# A Minibinder for a DUF3806 Domain-Containing Protein from Acidobacteriaceae

Target sequence: MTAREQLANTSFESLDAMMQAYAAEAVRVAATEYGKKLDYTAASVDALDSILSALPSVPEAELEWLTKLWGSYFGEVFRRRYSAEWTMSEYPGAKFAVPTLEIGGSRIYPLLKVHRRLTIGASESLANFAEMAQKRLDASHPLAN

Starting binder sequence: RKEELEAFLKRIKKLKKAFKKGNPVDAWLALLELEDLYEKFLDFMEEAAEKDEEIREKLEELEKKYDEATKDEDKWVDFFEFAYELAEEVLNQ

Modelled complex:
């Protein structure tokens, strides 16, 4: 059974457990398939963007897997930086709950952002998003840290 | 036409399976894919609905079920089952 199949068949105890498991696999895949070191630092988002830029167009069959794989990693960068928590919450304009990181009174949607990066392309830069999100979060929570 | 309906049936079955699995991230991804697919399906079915009043009525019921499911996630499986049966009916015409 492949790691992809094993993760897909796992019943996780929590969103945190799921996201950490998928992020750990992202670290392994980045190293073994792309020669990139993902260390959960903000700087590693540049490496992630490079991996995604090297991809041909993403087949629809791969979209769910890649969104979970790279989206979980991207989210874990923020979760670890801000001591955030994963939850499912409403996104403005969406008809259903979205995987969300709660950071104080603010919300970000890392899996949705990666999904857009994969479907729309390089104009949805993860590195640019991360820079702008950190700026906004730091401005909104001057005493949180 | 027929190939598109067969592809729709396959995708709906896949989405229903992902949603019944109970993992909220998988359900979210299934609903995100459905949101993209749903408008295309409605547009595709319009030709059949122009030629068959019974199909028109069922398409209106499908839209009602979609709206109900966005308000009550327990109703998504019912929506998927109805969508599958409707698409299969048109495929067999």

All structures here are computed, so every effect on binding is a prediction rather than a measurement.

## The first three helices

The first mutant gives the binder histidine in place of Lys14, tyrosine in place of Glu33 and aspartate in place of Glu35. The modeled complex suggests looser binding than for the incumbent, the best design so far and at present the starting sequence. On helix 1, position 14 trades a salt bridge with target Glu64 for a hydrogen bond and packing. On helix 2, Tyr33 reaches target Leu63 and His115, while Asp35 leaves target Phe96 to pair with target Lys95. The new contacts may not repay those surrendered.

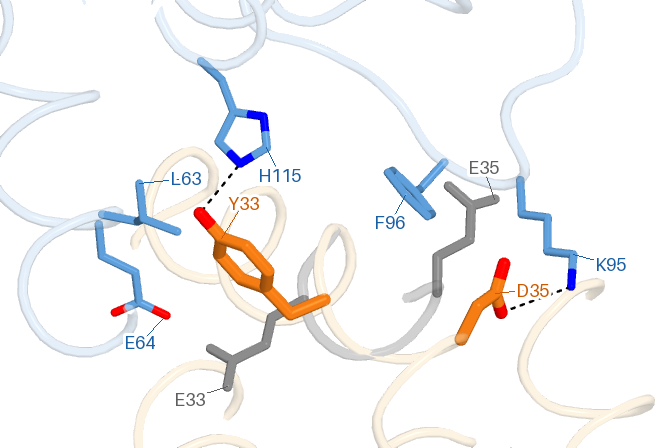
Tyrosine in place of Glu33 and aspartate in place of Glu35 near target Leu63, Lys95, Phe96 and His115, with old side chains gray, new ones orange and target residues blue. These views use one predicted model apiece and draw its polar contacts as dashes; the text goes by what most predictions agree on, which may be fewer bonds.

A mutant with valine in place of Leu29, leucine in place of Glu33 and valine in place of Thr70 is classified as strongly affinity-reducing in the prediction. In the incumbent, Leu29 lies against target Glu64, Thr67 and Lys68, and Thr70, on helix 3, meets target Lys95. The mutant cannot be placed reliably on the target, so the fate of these contacts is unknown.

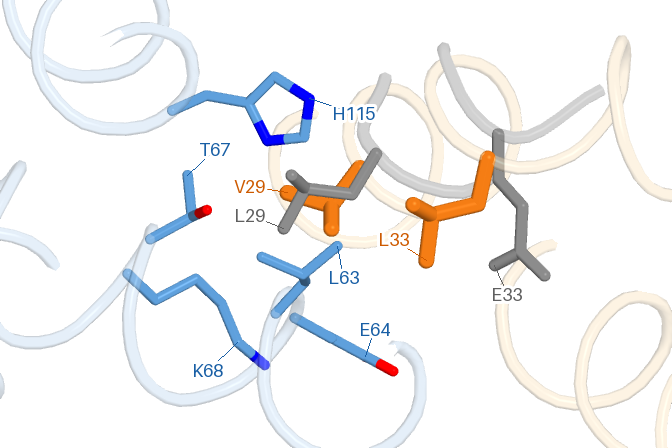
Valine in place of Leu29 and leucine in place of Glu33, with target Leu63, Glu64, Thr67, Lys68 and His115.

Benchmarked against the incumbent, a mutant with isoleucine in place of both Lys14 and Thr70 ranks lower for predicted binding. Ile70 adds contact with target Phe96, but Ile14 has no charge to offer target Glu64. The lost salt bridge plausibly outweighs the extra packing.

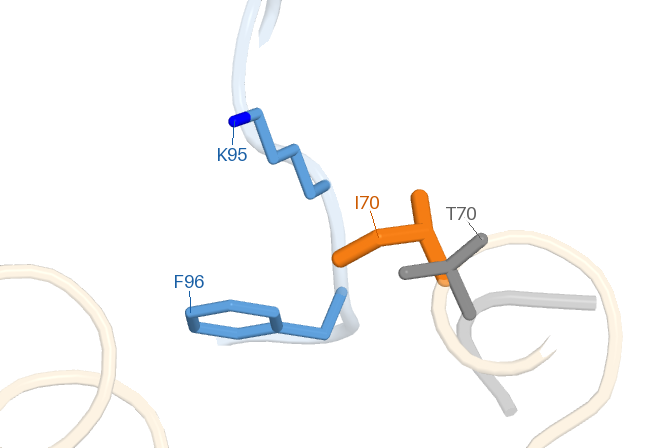
Isoleucine in place of Thr70, beside target Lys95 and Phe96.

## Helix 2 and the target's nonpolar surface

If proline is introduced in place of Leu32 and glutamine in place of Glu35, the binder is expected to be a far looser partner. The original residues rest against target His115 and Phe96, respectively, and the mutant has no dependable binding geometry. Proline is the likelier cause, since it cannot donate the backbone hydrogen bond that a helix needs.

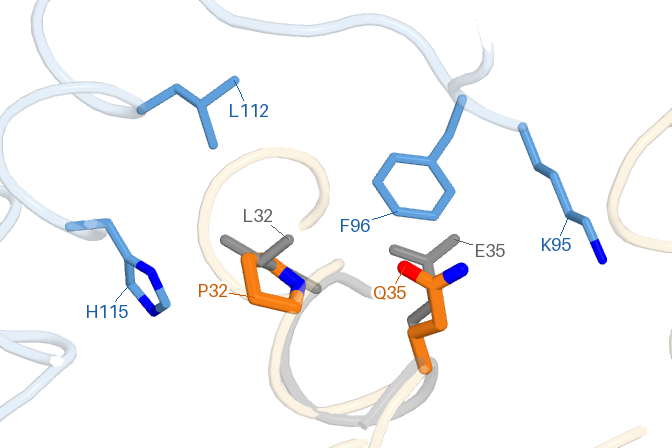
Proline in place of Leu32 and glutamine in place of Glu35, overlaid on the earlier design's pose near target Phe96 and His115.

With glycine in place of Pro24 and leucine in place of Glu35, predicted affinity falls. Leu35 preserves contact with target Phe96, but Gly24 only grazes target Met88, and binder Asn23 loses target Met18. Near the start of helix 2, proline probably supplies both rigidity and a nonpolar surface that glycine lacks.

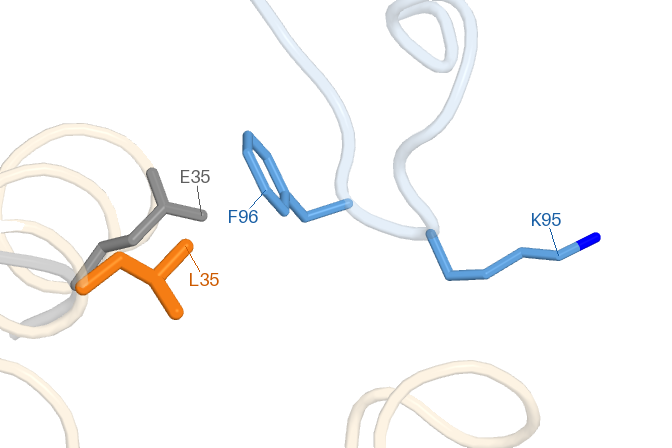
Leucine in place of Glu35, beside target Lys95 and Phe96.

For tyrosine in place of Trp28 and lysine in place of Leu31, the model suggests much weaker binding. Trp28 nestles among target Thr67, Phe96, Val98, Pro99, Leu111 and Leu112. Tyrosine retains Phe96, Val98 and Pro99 but misses the rest, and binder Thr70 loses target Lys95. Because Lys31 still meets target Phe96, the smaller ring at position 28 looks like the main cost.

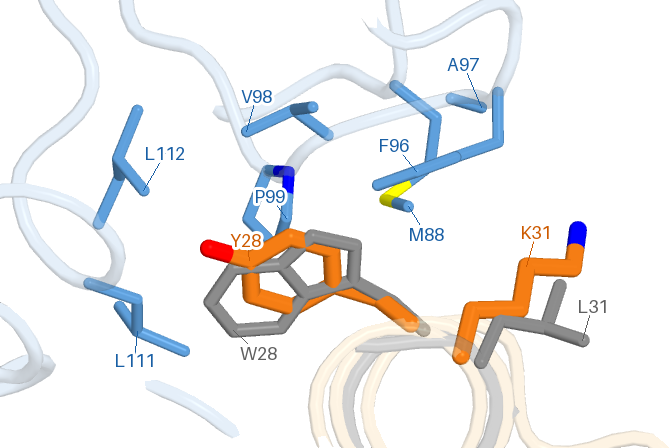
Tyrosine in place of Trp28 and lysine in place of Leu31, with target Phe96, Val98, Pro99, Leu111 and Leu112.

## Around the target's glutamates and lysines

The next mutant has lysine in place of Arg11, glutamate in place of Asp36 and glycine in place of Tyr66; its predicted classification is affinity-enhancing. On helix 1, the salt bridge from position 11 moves from target Glu60 to Glu64. Asp36 sat close to the like charge of target Glu60, whereas Glu36 just brushes target His115.

On helix 3, Gly66 gives up a marginal contact with target Lys95. Binder Trp76, on helix 4, now settles against target Lys95 and Phe96, although binder Asn23 loses target Met18. Reduced repulsion and the new aromatic contact could both help, but no substitution can be credited alone. All three carry forward in the new incumbent.

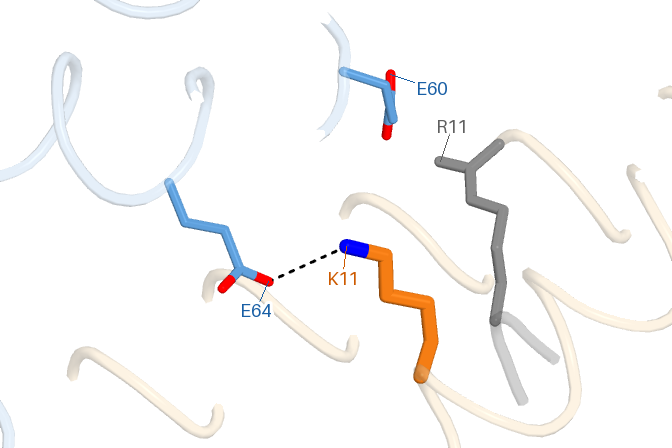
Lysine in place of Arg11 near target Glu60 and Glu64, with the old binder overlaid on the new pose.

Against this incumbent, a mutant with glutamate in place of Asp26 and aspartate in place of Glu35 ranks far lower for predicted binding. Asp26 forms a salt bridge with target Lys68, and Glu35 contacts target Phe96. Both charges are conserved, yet no trustworthy complex emerges, which suggests that side-chain length matters at one or both sites.

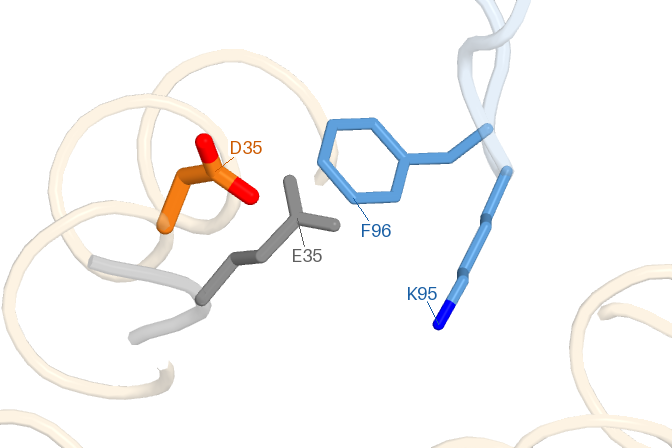
Aspartate in place of Glu35, overlaid on the earlier design's pose beside target Lys95 and Phe96.

Given valine in place of Leu29, asparagine in place of Leu37 and valine in place of Thr70, the binder is expected to hold the target far more loosely. Its placement again becomes uncertain. Of these positions, only 29 steadily contacts the target in the incumbent, though a polar residue at 37 might disturb the binder's own fold.

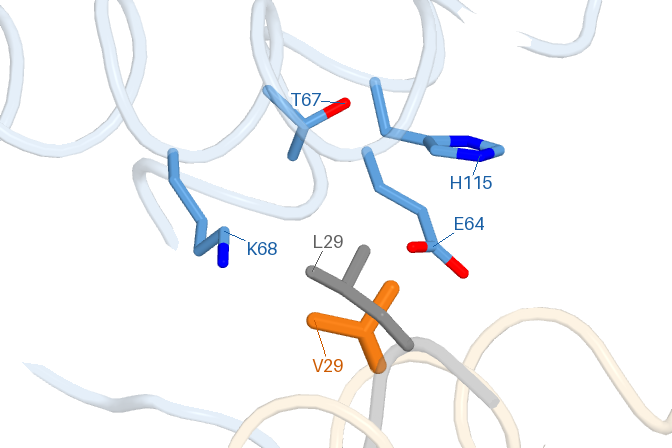
Valine in place of Leu29, overlaid on the earlier design's pose near target Glu64, Thr67 and Lys68.

With leucine in place of Lys13, lysine in place of Leu31 and leucine in place of Glu33, computed affinity drops. Position 13 makes no steady target contact, and Lys31 keeps target Phe96. Leu33 replaces an acid near target Glu60 and Glu64 with packing against target Leu63 and Glu64, and binder Lys11 regains a salt bridge to target Glu60. These apparent gains may be offset elsewhere, as binder Glu35 loses target Phe96 and binder Trp76 loses target Lys95.

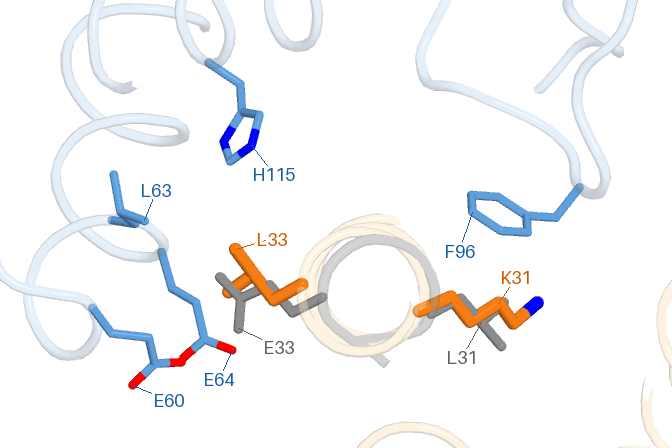
Leucine in place of Glu33 and lysine in place of Leu31, with target Glu60, Leu63, Glu64 and Phe96.

The modeled complex suggests that aspartate in place of Lys10, together with lysine in place of Leu31, tightens binding. Position 10 has no steady target contact before or after. Lys31 still lies against target Phe96, presumably through its hydrocarbon stem, and binder Glu35 gains a salt bridge with target Lys95.

That gain may outweigh the accompanying costs: binder Lys11 loses its bridge to target Glu64, binder Asp26 approaches that same acid, and binder Trp28 loses target Thr67. Lys31 also appeared in two mutants predicted to bind less well, so it does not guarantee a gain. Both substitutions join the incumbent.

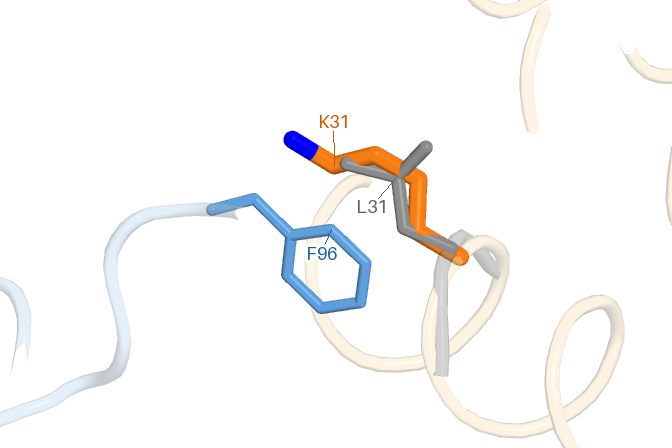
Lysine in place of Leu31, beside target Phe96.

## The surface around target Glu64 and Lys68

A mutant with valine in place of Leu29, valine in place of Ile55 and glutamine in place of Glu88 falls in the strongly affinity-reducing class by prediction. Val29 keeps target Glu64 but no longer reaches target Thr67 or Lys68, while binder Trp28 recovers Thr67. Binder positions 55 and 88, on helices 3 and 4, make no steady target contact.

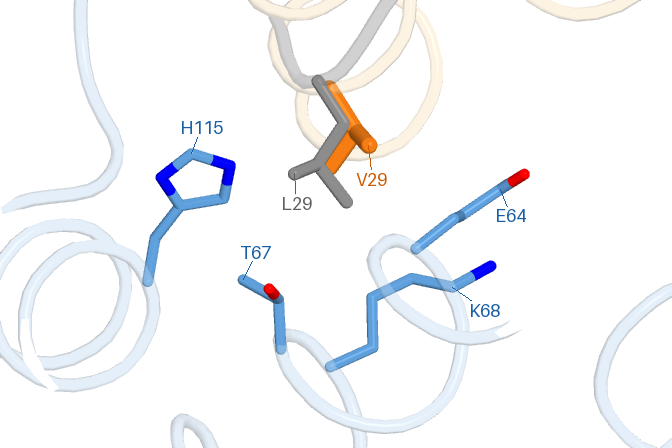
Valine in place of Leu29, with target Glu64, Thr67, Lys68 and His115.

Benchmarked against the incumbent, valine in place of both Leu29 and Ile55 ranks about equally for predicted binding. The same contacts shift, and binder Glu36 adds a hydrogen bond to target His115. Valine can therefore be tolerated at 29. The preceding mutant differs only by Gln88, which implicates that substitution in its large drop, though direct contacts do not explain why. The incumbent stands.

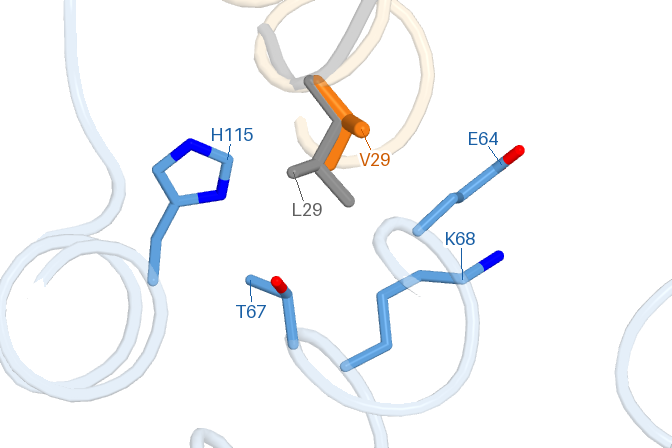
Valine in place of Leu29 in the double mutant, near target Glu64, Thr67 and Lys68.

If the binder receives arginine in place of Lys14, isoleucine in place of Val25 and glutamate in place of Asp26, it is predicted to be a much looser partner. No credible arrangement with the target is found. The original residues pair with target Glu64, fit among target Met18, Lys68 and Pro99, and pair with target Lys68, respectively. Each replacement is larger, so crowding is plausible, and Glu26 is common to this mutant and an earlier one that could not be placed.

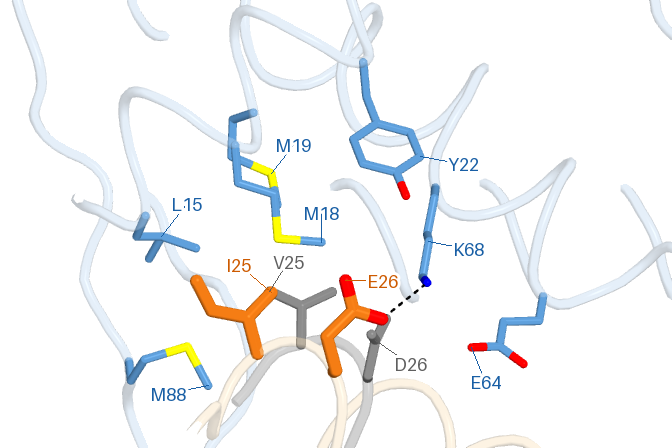
Isoleucine in place of Val25 and glutamate in place of Asp26, near target Met18, Glu64 and Lys68.

With histidine in place of Lys14 and asparagine in place of Glu33, predicted affinity falls sharply. His14 again exchanges the salt bridge to target Glu64 for a hydrogen bond and packing. Position 33 makes only glancing contact before and after, but binder Glu35 loses its bridge to target Lys95. The loss of these charge pairs may explain the decline.

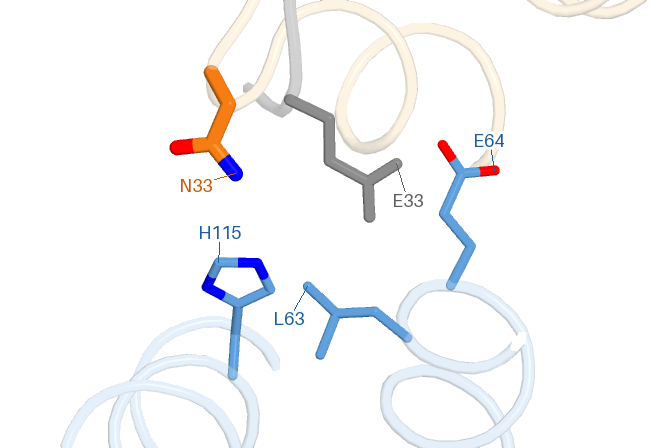
Asparagine in place of Glu33, with target Leu63, Glu64 and His115.

## The target loop at Lys95 and Phe96

The model suggests that arginine in place of Lys31, leucine in place of Glu35 and valine in place of Leu37 together loosen binding. Arg31 keeps target Phe96, and position 37 remains out of steady contact. Leu35 rests against target Lys95 and Phe96 but cannot form a salt bridge. Binder Trp28 and Thr70 regain target Thr67 and Lys95, respectively, yet the added packing apparently does not compensate.

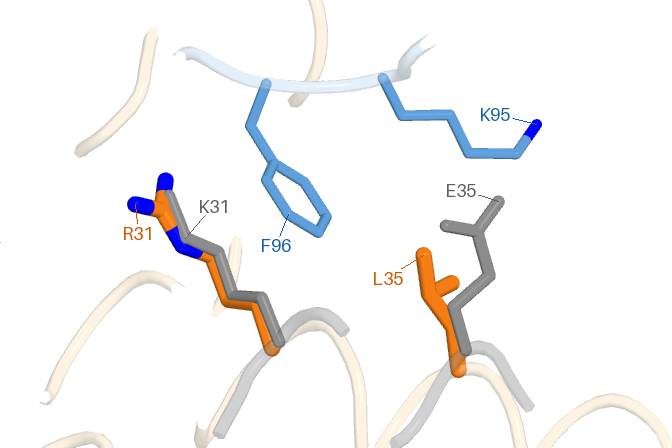
Leucine in place of Glu35 and arginine in place of Lys31, beside target Lys95 and Phe96.

## What the target asks of a binder

The best design overall carries Asp10, Lys11, Lys31, Glu36 and Gly66. It is predicted to bind better than the starting design, and its interface is modeled with confidence.

Final binder sequence: RKEELEAFLDKIKKLKKAFKKGNPVDAWLAKLELEELYEKFLDFMEEAAEKDEEIREKLEELEKKGDEATKDEDKWVDFFEFAYELAEEVLNQ

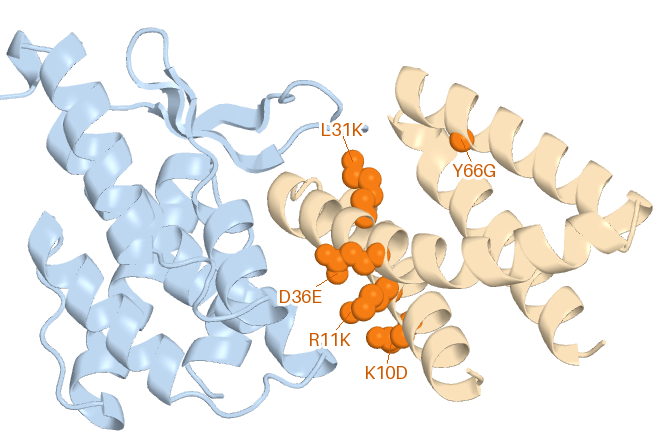
The whole final complex, with the target pale blue, the binder pale orange and side chains that differ from the start as orange spheres.

The predictions favor an interface centered on binder helix 2, with a large aromatic side chain, Trp28, against target Phe96, Val98, Pro99, Leu111 and Leu112. Around it, binder Pro24 meets target Met88, compact Val25 fits by target Met18, and Leu32 covers target His115. Position 29 suits leucine and can tolerate valine. Binder Lys31 and Trp76 add contact with target Phe96.

They also favor complementary charges of suitable length: binder Lys14 for target Glu64, binder Asp26 for target Lys68, and binder Glu35 for target Lys95. Binder Lys21 contributes a hydrogen bond to the backbone of target Ala8.

Since every mutant combines substitutions, the cautions are inferences. The predictions argue against shrinking Trp28, putting proline inside helix 2, lengthening Asp26, crowding target Glu60 with an acid, or trading salt bridges for nonpolar contact. They also favor keeping binder Glu88, even though it makes no steady contact with the target.